# Mutating a minibinder against a TNase-like domain-containing protein

The target is a TNase-like domain-containing protein from Alphaproteobacteria.

Target sequence: MTSPAAAPAQSLAAGACRAIDGDTLRCGEERVRLLGIDAAEKKGHCRQGRVCAPGNPEAHRAALQRLVSARITIMPVKRDRYGRMVAIVQSAGGINLSCAMLAEGASYVARWDDRKMIWRSCASTVRRANHL

Starting binder, 93 residues: ESAEEILKRFKKIIKEMKKDYKFIKKIASKKYPSEVRKIKRALKNAIKLYKIAKRLAKKDPNSPEFKEAVENYEFVAINFFAIVQIVLSRLEQ

Backbone model:
């Protein structure tokens, strides 16, 4: 008898995930959405202006694809109403992929940033690096 | 969180952003000049938004204009830190 699975943190090998767009991965059967950000969307996938994040959708998707070509760690936070895992995702070297996508021009969405985890992650990494 | 607490936190964040910009400018200007320019621009924008938020809080800390200024500041500040984080990570490689 197996218990219902909680989605524990996972380290996945390079190439285990494919970027669907700039804020969503497919990792096997799981769709994983990056916490706290909204990447540019394809034409026709933005029904309301305030939901439609600006930028080049393929540029954002390609940037995310490059980031997941290395080993990644997925730290689940919750599931959304569509069954997607909403997670903090890190690449090799501890790069938070939400922070990386913000640097590529994705939008920060404070109301999606559960307990300010993305805000704190991006800011705290900078403080540690200042000792260099 | 009261408006006074928000503004105090924003002022502390600006101090940290100034230190981070000084450091990044020193170590990354030759290799990552475009990113350093974006970081500088984000710092300038955060200072401007802090001053706006401060004035709006004096008028009415519950106004939608104050809330918008706070949100705009947070967006600019996290963009600053995100770019700095990426530059530092690439320099370590």
């Amino acid at each position: 008898m197996t218990s219902p699975a909680a989605a524990p943190a996972q380290s996945l090998a390079a190439g285990a995930c494919r970027a669907i767009d700039g804020d969503t991965l497919r990792c096997g059967e799981e769709r994983v959405r990056l916490l706290g950000i909204d990447a540019a969307e394809k034409k026709g996938h933005c029904r309301q202006g305030r939901v439609c994040a600006p930028g080049n959708p393929e540029a954002h998707r390609a940037a995310l694809q490059r980031l997941v070509s290395a080993r990644i760690t997925i730290m689940p936070v919750k599931r959304d109403r569509y069954g997607r895992m909403v997670a903090i995702v890190q690449s090799a070297g501890g790069i938070n992929l939400s922070c990386a996508m913000l640097a590529e021009g994705a939008s920060y969405v404070a109301r999606w940033d559960d307990r300010k985890m993305i805000w704190r992650s991006c800011a705290s990494t900078v403080r540690r690096a200042n000792h260099l | 969180e009261s408006a006074e607490e928000i503004l105090k936190r924003f002022k502390k964040i600006i101090k940290e952003m100034k230190k981070d910009y000084k450091f990044i400018k020193k170590i990354a200007s030759k290799k990552y000049p475009s990113e350093v320019r974006k970081i500088k621009r984000a710092l300038k924008n955060a200072i401007k938004l802090y001053k706006i938020a401060k004035r709006l809080a004096k008028k009415d800390p519950n106004s939608p204009e104050f809330k918008e200024a706070v949100e705009n500041y947070e967006f600019v500040a996290i963009n600053f830190f995100a770019i700095v984080q990426i530059v530092l990570s690439r320099l370590e490689q």

All structures and effects on binding here are computed estimates, and none has been tested by experiment.

1. The binder with E16A and E74R is predicted to be a far weaker hit than the starting sequence, our first parent. In the parent, E16 on helix 1 forms a salt bridge with the target's R127, and E74 on helix 3 rests against the target's W119. Alanine cannot keep that bridge, and arginine reverses the charge at 74. The mutant has no reliable docked structure, so either change could be responsible.

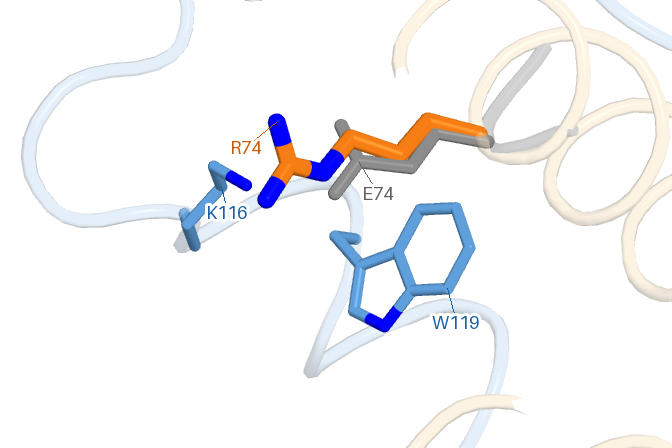
E74R overlaid on the parent's pose near target K116 and W119, with the old side chain gray, the new one orange and target residues blue. Throughout, dashed lines are the polar contacts of just the one model drawn; the text goes by what most predictions agree on, which may be fewer bonds.

2. My guess from the modeling is that E16R with E74Q weakens binding greatly. Arginine puts a positive charge where the binder had been pairing with the target's positive R127, while glutamine keeps the shape of E74 without its charge. Repulsion is plausible, but the mutant cannot be placed with confidence, and both mutations are dropped.

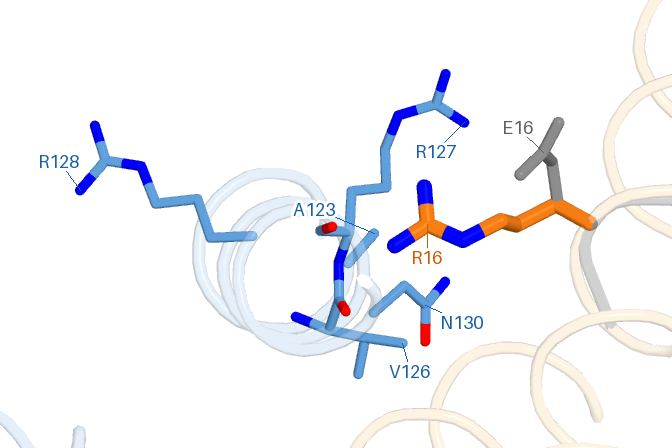
E16R overlaid on the parent's pose, with target A123, V126, R127, R128 and N130.

3. With E16Q and I78F in place, the binder is predicted to bind much worse. Its I78 sits in a hydrophobic patch formed by the target's L102, Y108, I118, W119 and C122. A rigid phenyl ring may be too bulky there, though E16Q also removes a charge from the salt bridge. No convincing complex emerges, and the parent stays.

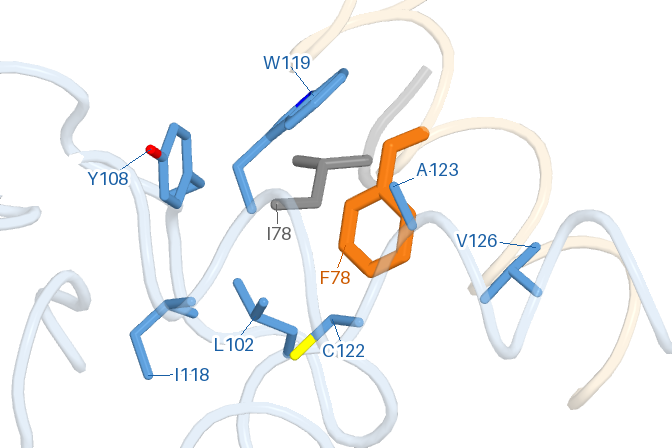
I78F among target L102, Y108, I118, W119, C122, A123 and V126.

4. Adding E16I and Q85V should, by the prediction, make binding far weaker. The binder's Q85, on helix 3, only grazes the target's I95, C99, S121 and C122. Both mutations replace a flexible polar side chain with a β-branched one that cannot hydrogen bond and is less at home in a helix. The docking is too uncertain to show which matters, and neither is kept.

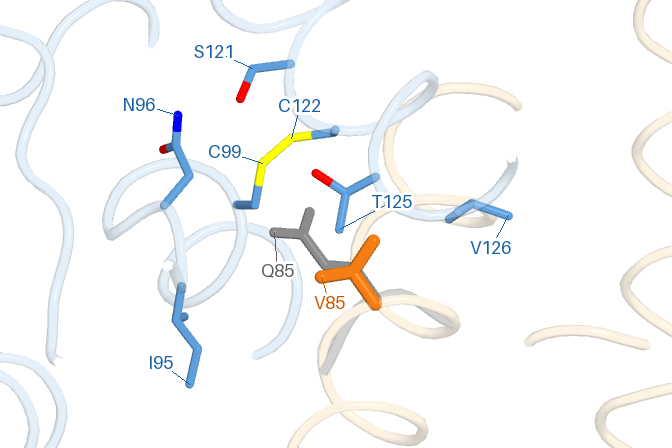
Q85V overlaid on the parent's pose, with target I95, N96, C99, S121, C122, T125 and V126.

5. If the binder is given I83A and Q85E, it is expected to bind much worse. Alanine shortens the side chain that leans on the target's A103, and glutamate brings a charge next to a largely nonpolar surface. Either could be costly, but there is no trustworthy structure to check, and the parent is unchanged.

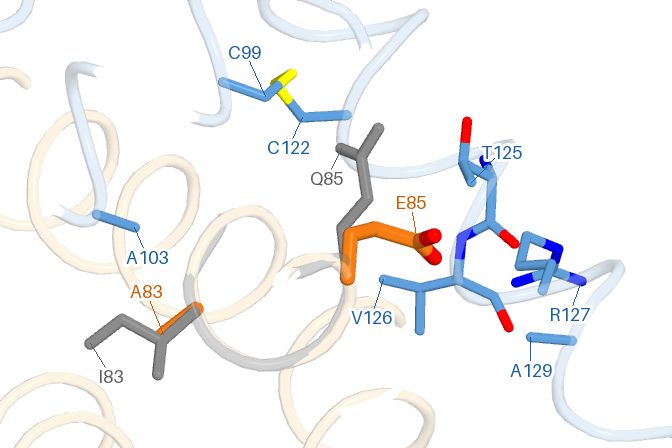
Q85E and I83A overlaid on the parent's pose, with target C99, A103, C122, T125, V126, R127 and A129.

6. For the E16V and E74N mutant, the predicted affinity declines. Valine cannot pair with the target's R127, and asparagine offers a shorter side chain to the target's W119. Again the binder finds no well-defined position, so we keep the starting sequence.

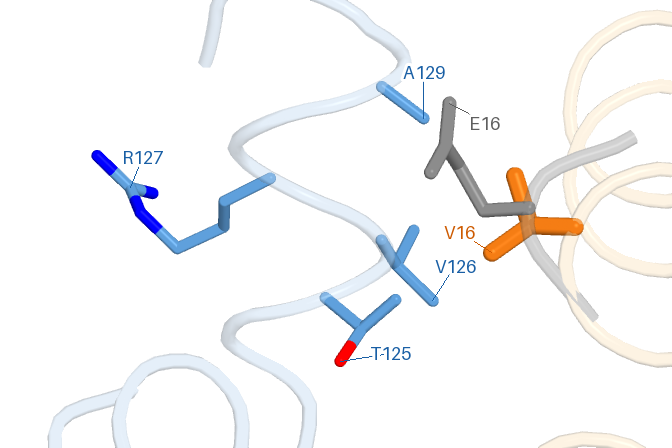
E16V with target T125, V126, R127 and A129.

7. The binder with F75N is predicted to be a far stronger hit than the parent sequence. F75, on helix 3, lay against the target's loop residues S107 and Y108. Asparagine still touches Y108 and adds a hydrogen bond to its backbone, which suggests that this loop prefers a polar partner to a large ring. Elsewhere, binder E16 loses its bridge to target R127, and binder F23 and A77 lose contact with target L132 and W119, respectively. That salt bridge is evidently dispensable in the model, and F75N joins the parent.

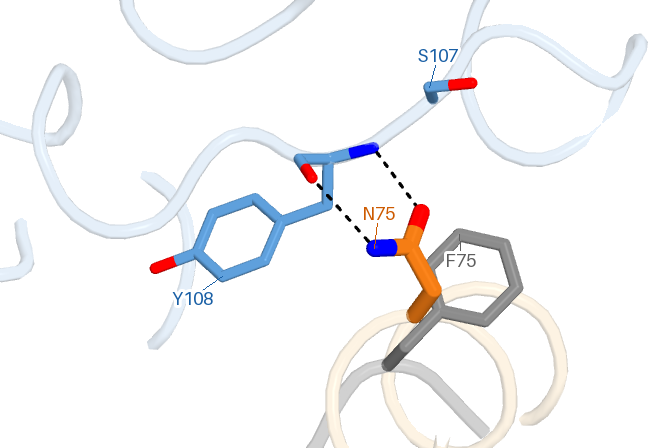
F75N beside target S107 and Y108.

8. My guess is that P64E weakens binding, though the prediction is only a probable one. Position 64 lies at the start of the binder's helix 3, and neither proline nor glutamate makes lasting contact with the target. The contacts do not explain the result, and the proline stays.

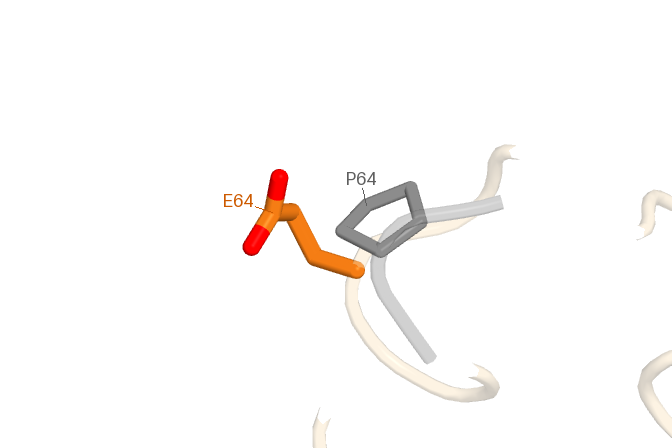
P64E, with no target residue close enough to draw.

9. With I78V and I86V in place, the modeled binder fares much worse against the target. Each mutation removes one carbon from helix 3, the first in the patch around the target's L102 and W119, the second against the target's A100. Trimming both may loosen the fit too much, but no dependable structure shows this. The pair is discarded.

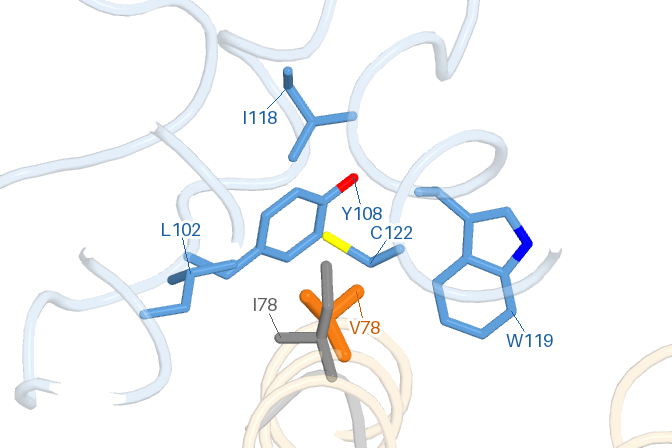
I78V among target L102, Y108, I118, W119 and C122.

10. Adding I78V and N79Q is predicted to make binding tighter. V78 loses the target's I118 but keeps L102, Y108, W119 and C122. N79 had hydrogen bonded to the backbone of the target's L102, whereas the longer Q79 lies against L102 and bonds to the backbone of A106. The binder's A77 also regains the target's W119. Both mutations enter the parent, with the credit undivided. Since valine works at 78 here, the previous mutant may have suffered from I86V, or from lacking Q79.

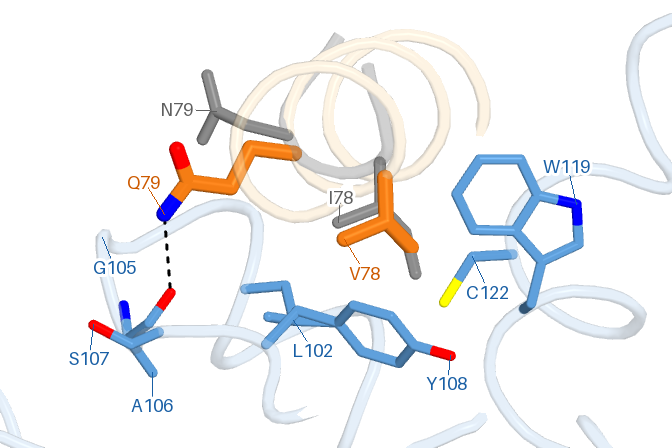
I78V and N79Q with target L102, G105, A106, S107, Y108, W119 and C122.

11. If the binder is given E74M and Q79L, the prediction is that it binds far worse. E74 now rests on the target's Y108, and methionine removes its charge. Leucine might still cover the target's L102, but it cannot hydrogen bond to A106. That is a reasonable suspect, although the docking is unresolved. Neither mutation is carried forward.

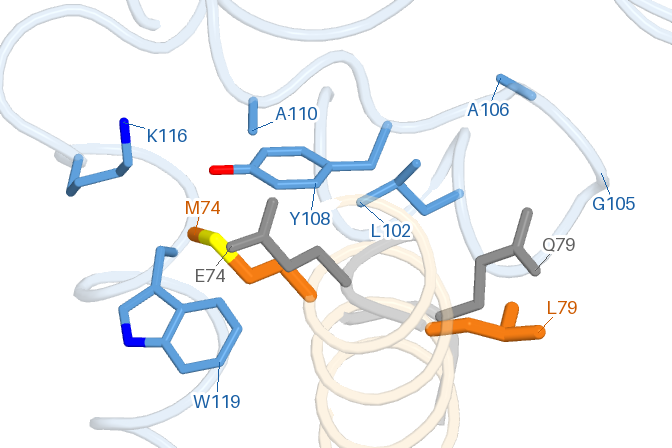
E74M and Q79L with target L102, G105, A106, Y108, A110, K116 and W119.

12. For the Q79S mutant, the computed affinity falls sharply. Serine hardly reaches the target's L102 and makes no bond to A106, and the binder's A82 loses contact with the target's A103. With this change isolated, it appears that polarity alone is not enough at 79, and that the side chain also needs length. Q79 stays.

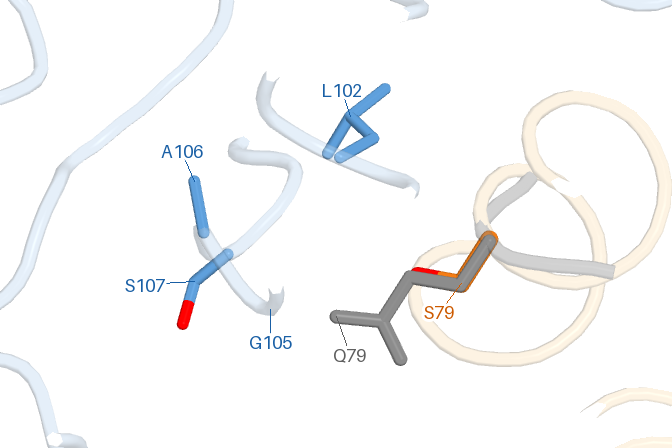
Q79S with target L102, G105, A106 and S107.

13. The binder with D20R and Y73F is predicted to be a stronger hit than the parent sequence. D20, on helix 1, rested against the target's V126. Arginine, a long hydrogen bond donor, instead reaches the backbone of A123 at the end of a target helix. Position 73 on helix 3 has no persistent target contact with either ring. The new bond is the visible explanation, but the mutations are not tested apart, and both join the parent.

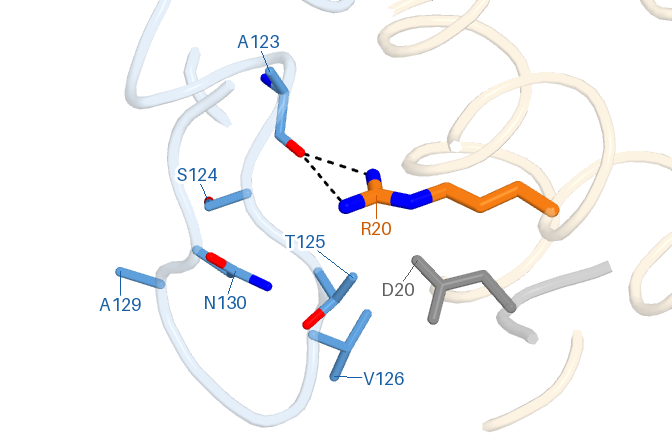
D20R with target A123, S124, T125, V126, A129 and N130.

14. My guess from the model is that R9Y with E92L weakens binding. Neither binder position had a lasting contact before, and L92 still has none. Y9, on helix 1, now touches the target's W119 and hydrogen bonds to it, while the binder's V78 loses the target's C122. The new contact may disturb the fit of helix 3, or the cost may come from E92L. We keep the parent.

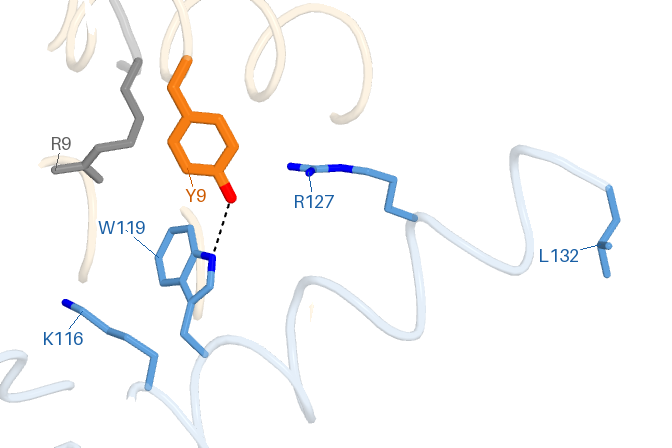
R9Y with target K116, W119, R127 and L132.

15. With L88A in place, the binder is expected to bind about the same. L88, late in helix 3, sat against the target's V126, whereas alanine merely brushes the target's L132. The leucine contact seems to contribute little, but removing it brings no clear gain, so L88 remains.

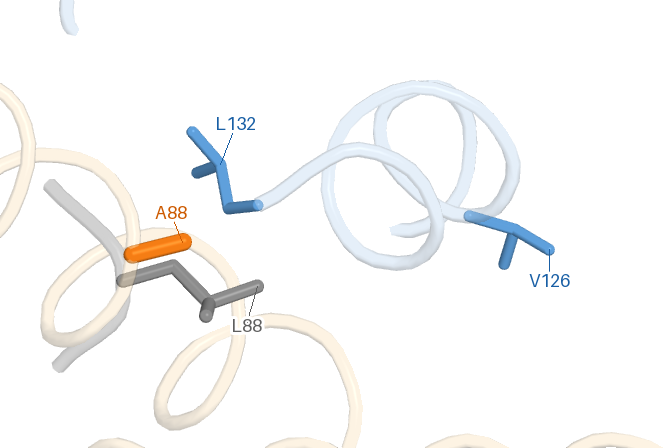
L88A with target V126 and L132.

16. Adding I13V should make no real difference to predicted binding. Both side chains reach from helix 1 to the target's W119 and L132, so the smaller hydrophobic residue seems sufficient. Binder R20 gains a hydrogen bond to target T125, and binder I86 a contact with target A103, without shifting the outcome. The parent keeps I13.

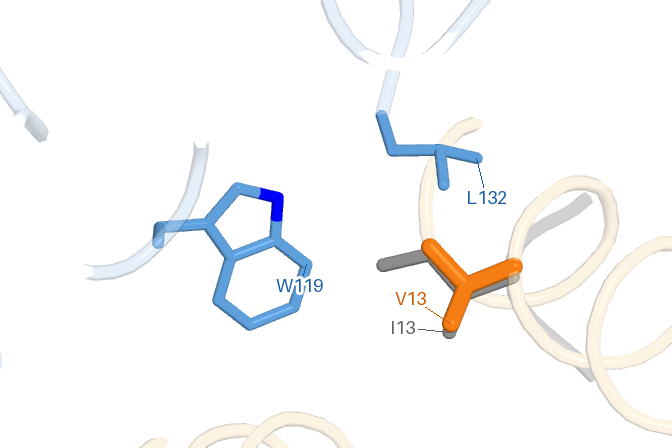
I13V with target W119 and L132.

17. If the binder is given E74G and E92S, it is predicted to bind much worse. Glycine leaves only a faint contact where E74 lay against the target's Y108, and it also tends to destabilize helices. Position 92 stays clear of the target. E74G is thus the easier change to blame, though it is not isolated, and both are dropped.

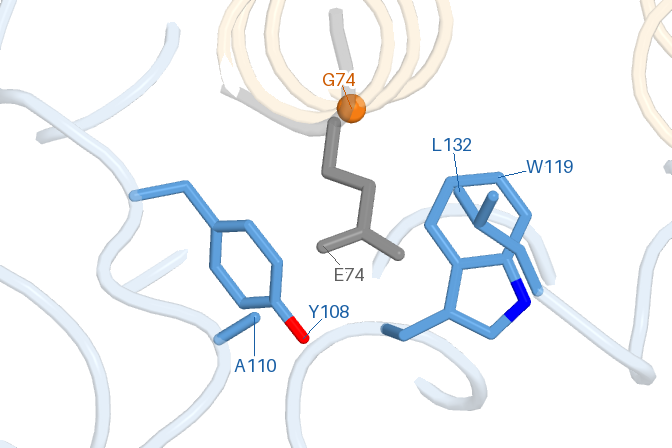
E74G with target Y108, A110, W119 and L132.

18. For the V78S and E92D mutant, the modeled affinity declines steeply. S78 still meets the target's Y108 and W119 but loses L102 and C122, while D92 makes no regular contact. A small polar side chain probably leaves the hydrophobic patch underfilled, which fits with isoleucine and valine both being workable there. The parent is unchanged.

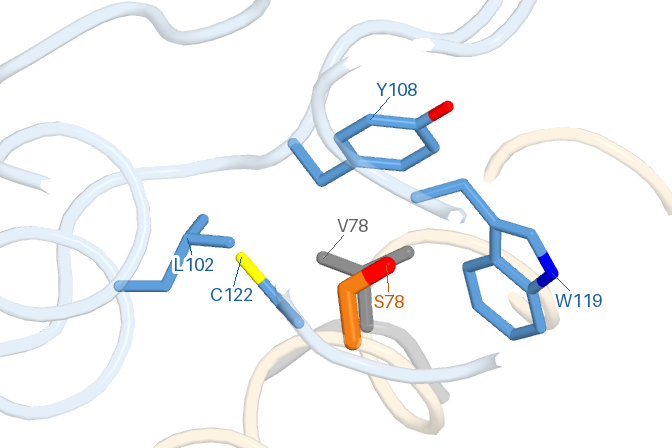
V78S with target L102, Y108, W119 and C122.

19. The binder with E16N and E74V is predicted to be a far weaker hit than the parent sequence. Position 16 trades the target's L132 for V126, and V74 still touches the target's Y108. Binder F81 and I86 gain target V126 and I95, respectively, but binder I13 and A77 both lose target W119, and binder V78 loses target C122. The binder seems to shift away from W119, perhaps at a greater cost than the new contacts repay. Neither mutation is kept.

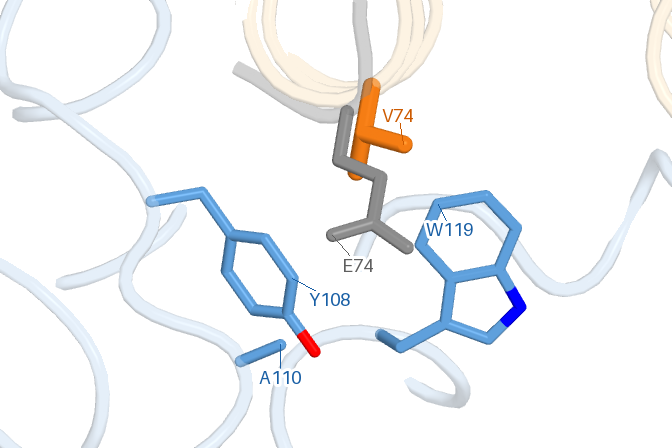
E74V with target Y108, A110 and W119.

The best design is the parent from mutant 13, carrying D20R, Y73F, F75N, I78V and N79Q. It is predicted to bind far better than the starting sequence, with a confidently modeled interface.

Final binder: ESAEEILKRFKKIIKEMKKRYKFIKKIASKKYPSEVRKIKRALKNAIKLYKIAKRLAKKDPNSPEFKEAVENFENVAVQFFAIVQIVLSRLEQ

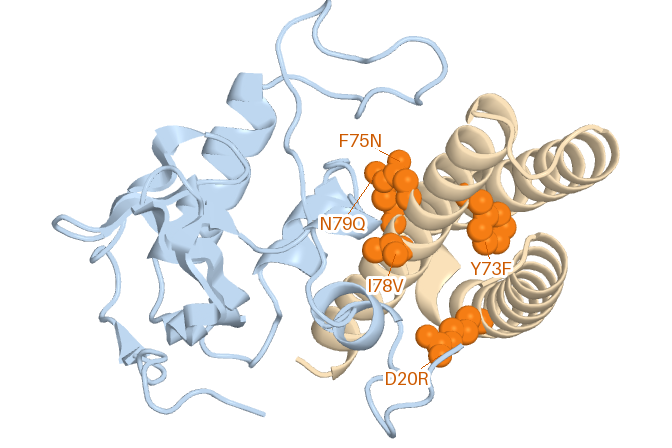
The whole final complex, with the target pale blue, the binder pale orange and the side chains that differ from the start as orange spheres.

The predictions favor a binder whose helix 3 lays nonpolar side chains along the target. Position 78 is central, meeting the target's L102, Y108, W119 and C122, and a medium aliphatic residue such as valine or isoleucine suits it. Around it, binder A77 meets target W119, F81 meets target A123 and L132, and A82, I83 and I86 cover the target helix from C99 to A103. Helix 1 adds I13 against target W119 and L132, where valine does about as well. The binder's L88 can likewise shrink to alanine.

The predictions also favor polar side chains that reach the target's backbone. The clearest case is asparagine at 75, bonding to target Y108. Glutamine at 79 bonds to target A106, arginine at 20 to target A123, and glutamine at 85 to target S121.

They disfavor phenylalanine at 75 and serine at 79, each compared through a single mutation. Evidence from paired mutations is less direct, but it argues against a ring or a small polar residue at 78, leucine at 79, and shrinking I83 or I86. Every mutant that replaces the binder's E16, E74, Q85 or E92 also fares worse, always alongside another change, so the cautious choice is to leave those residues as they are.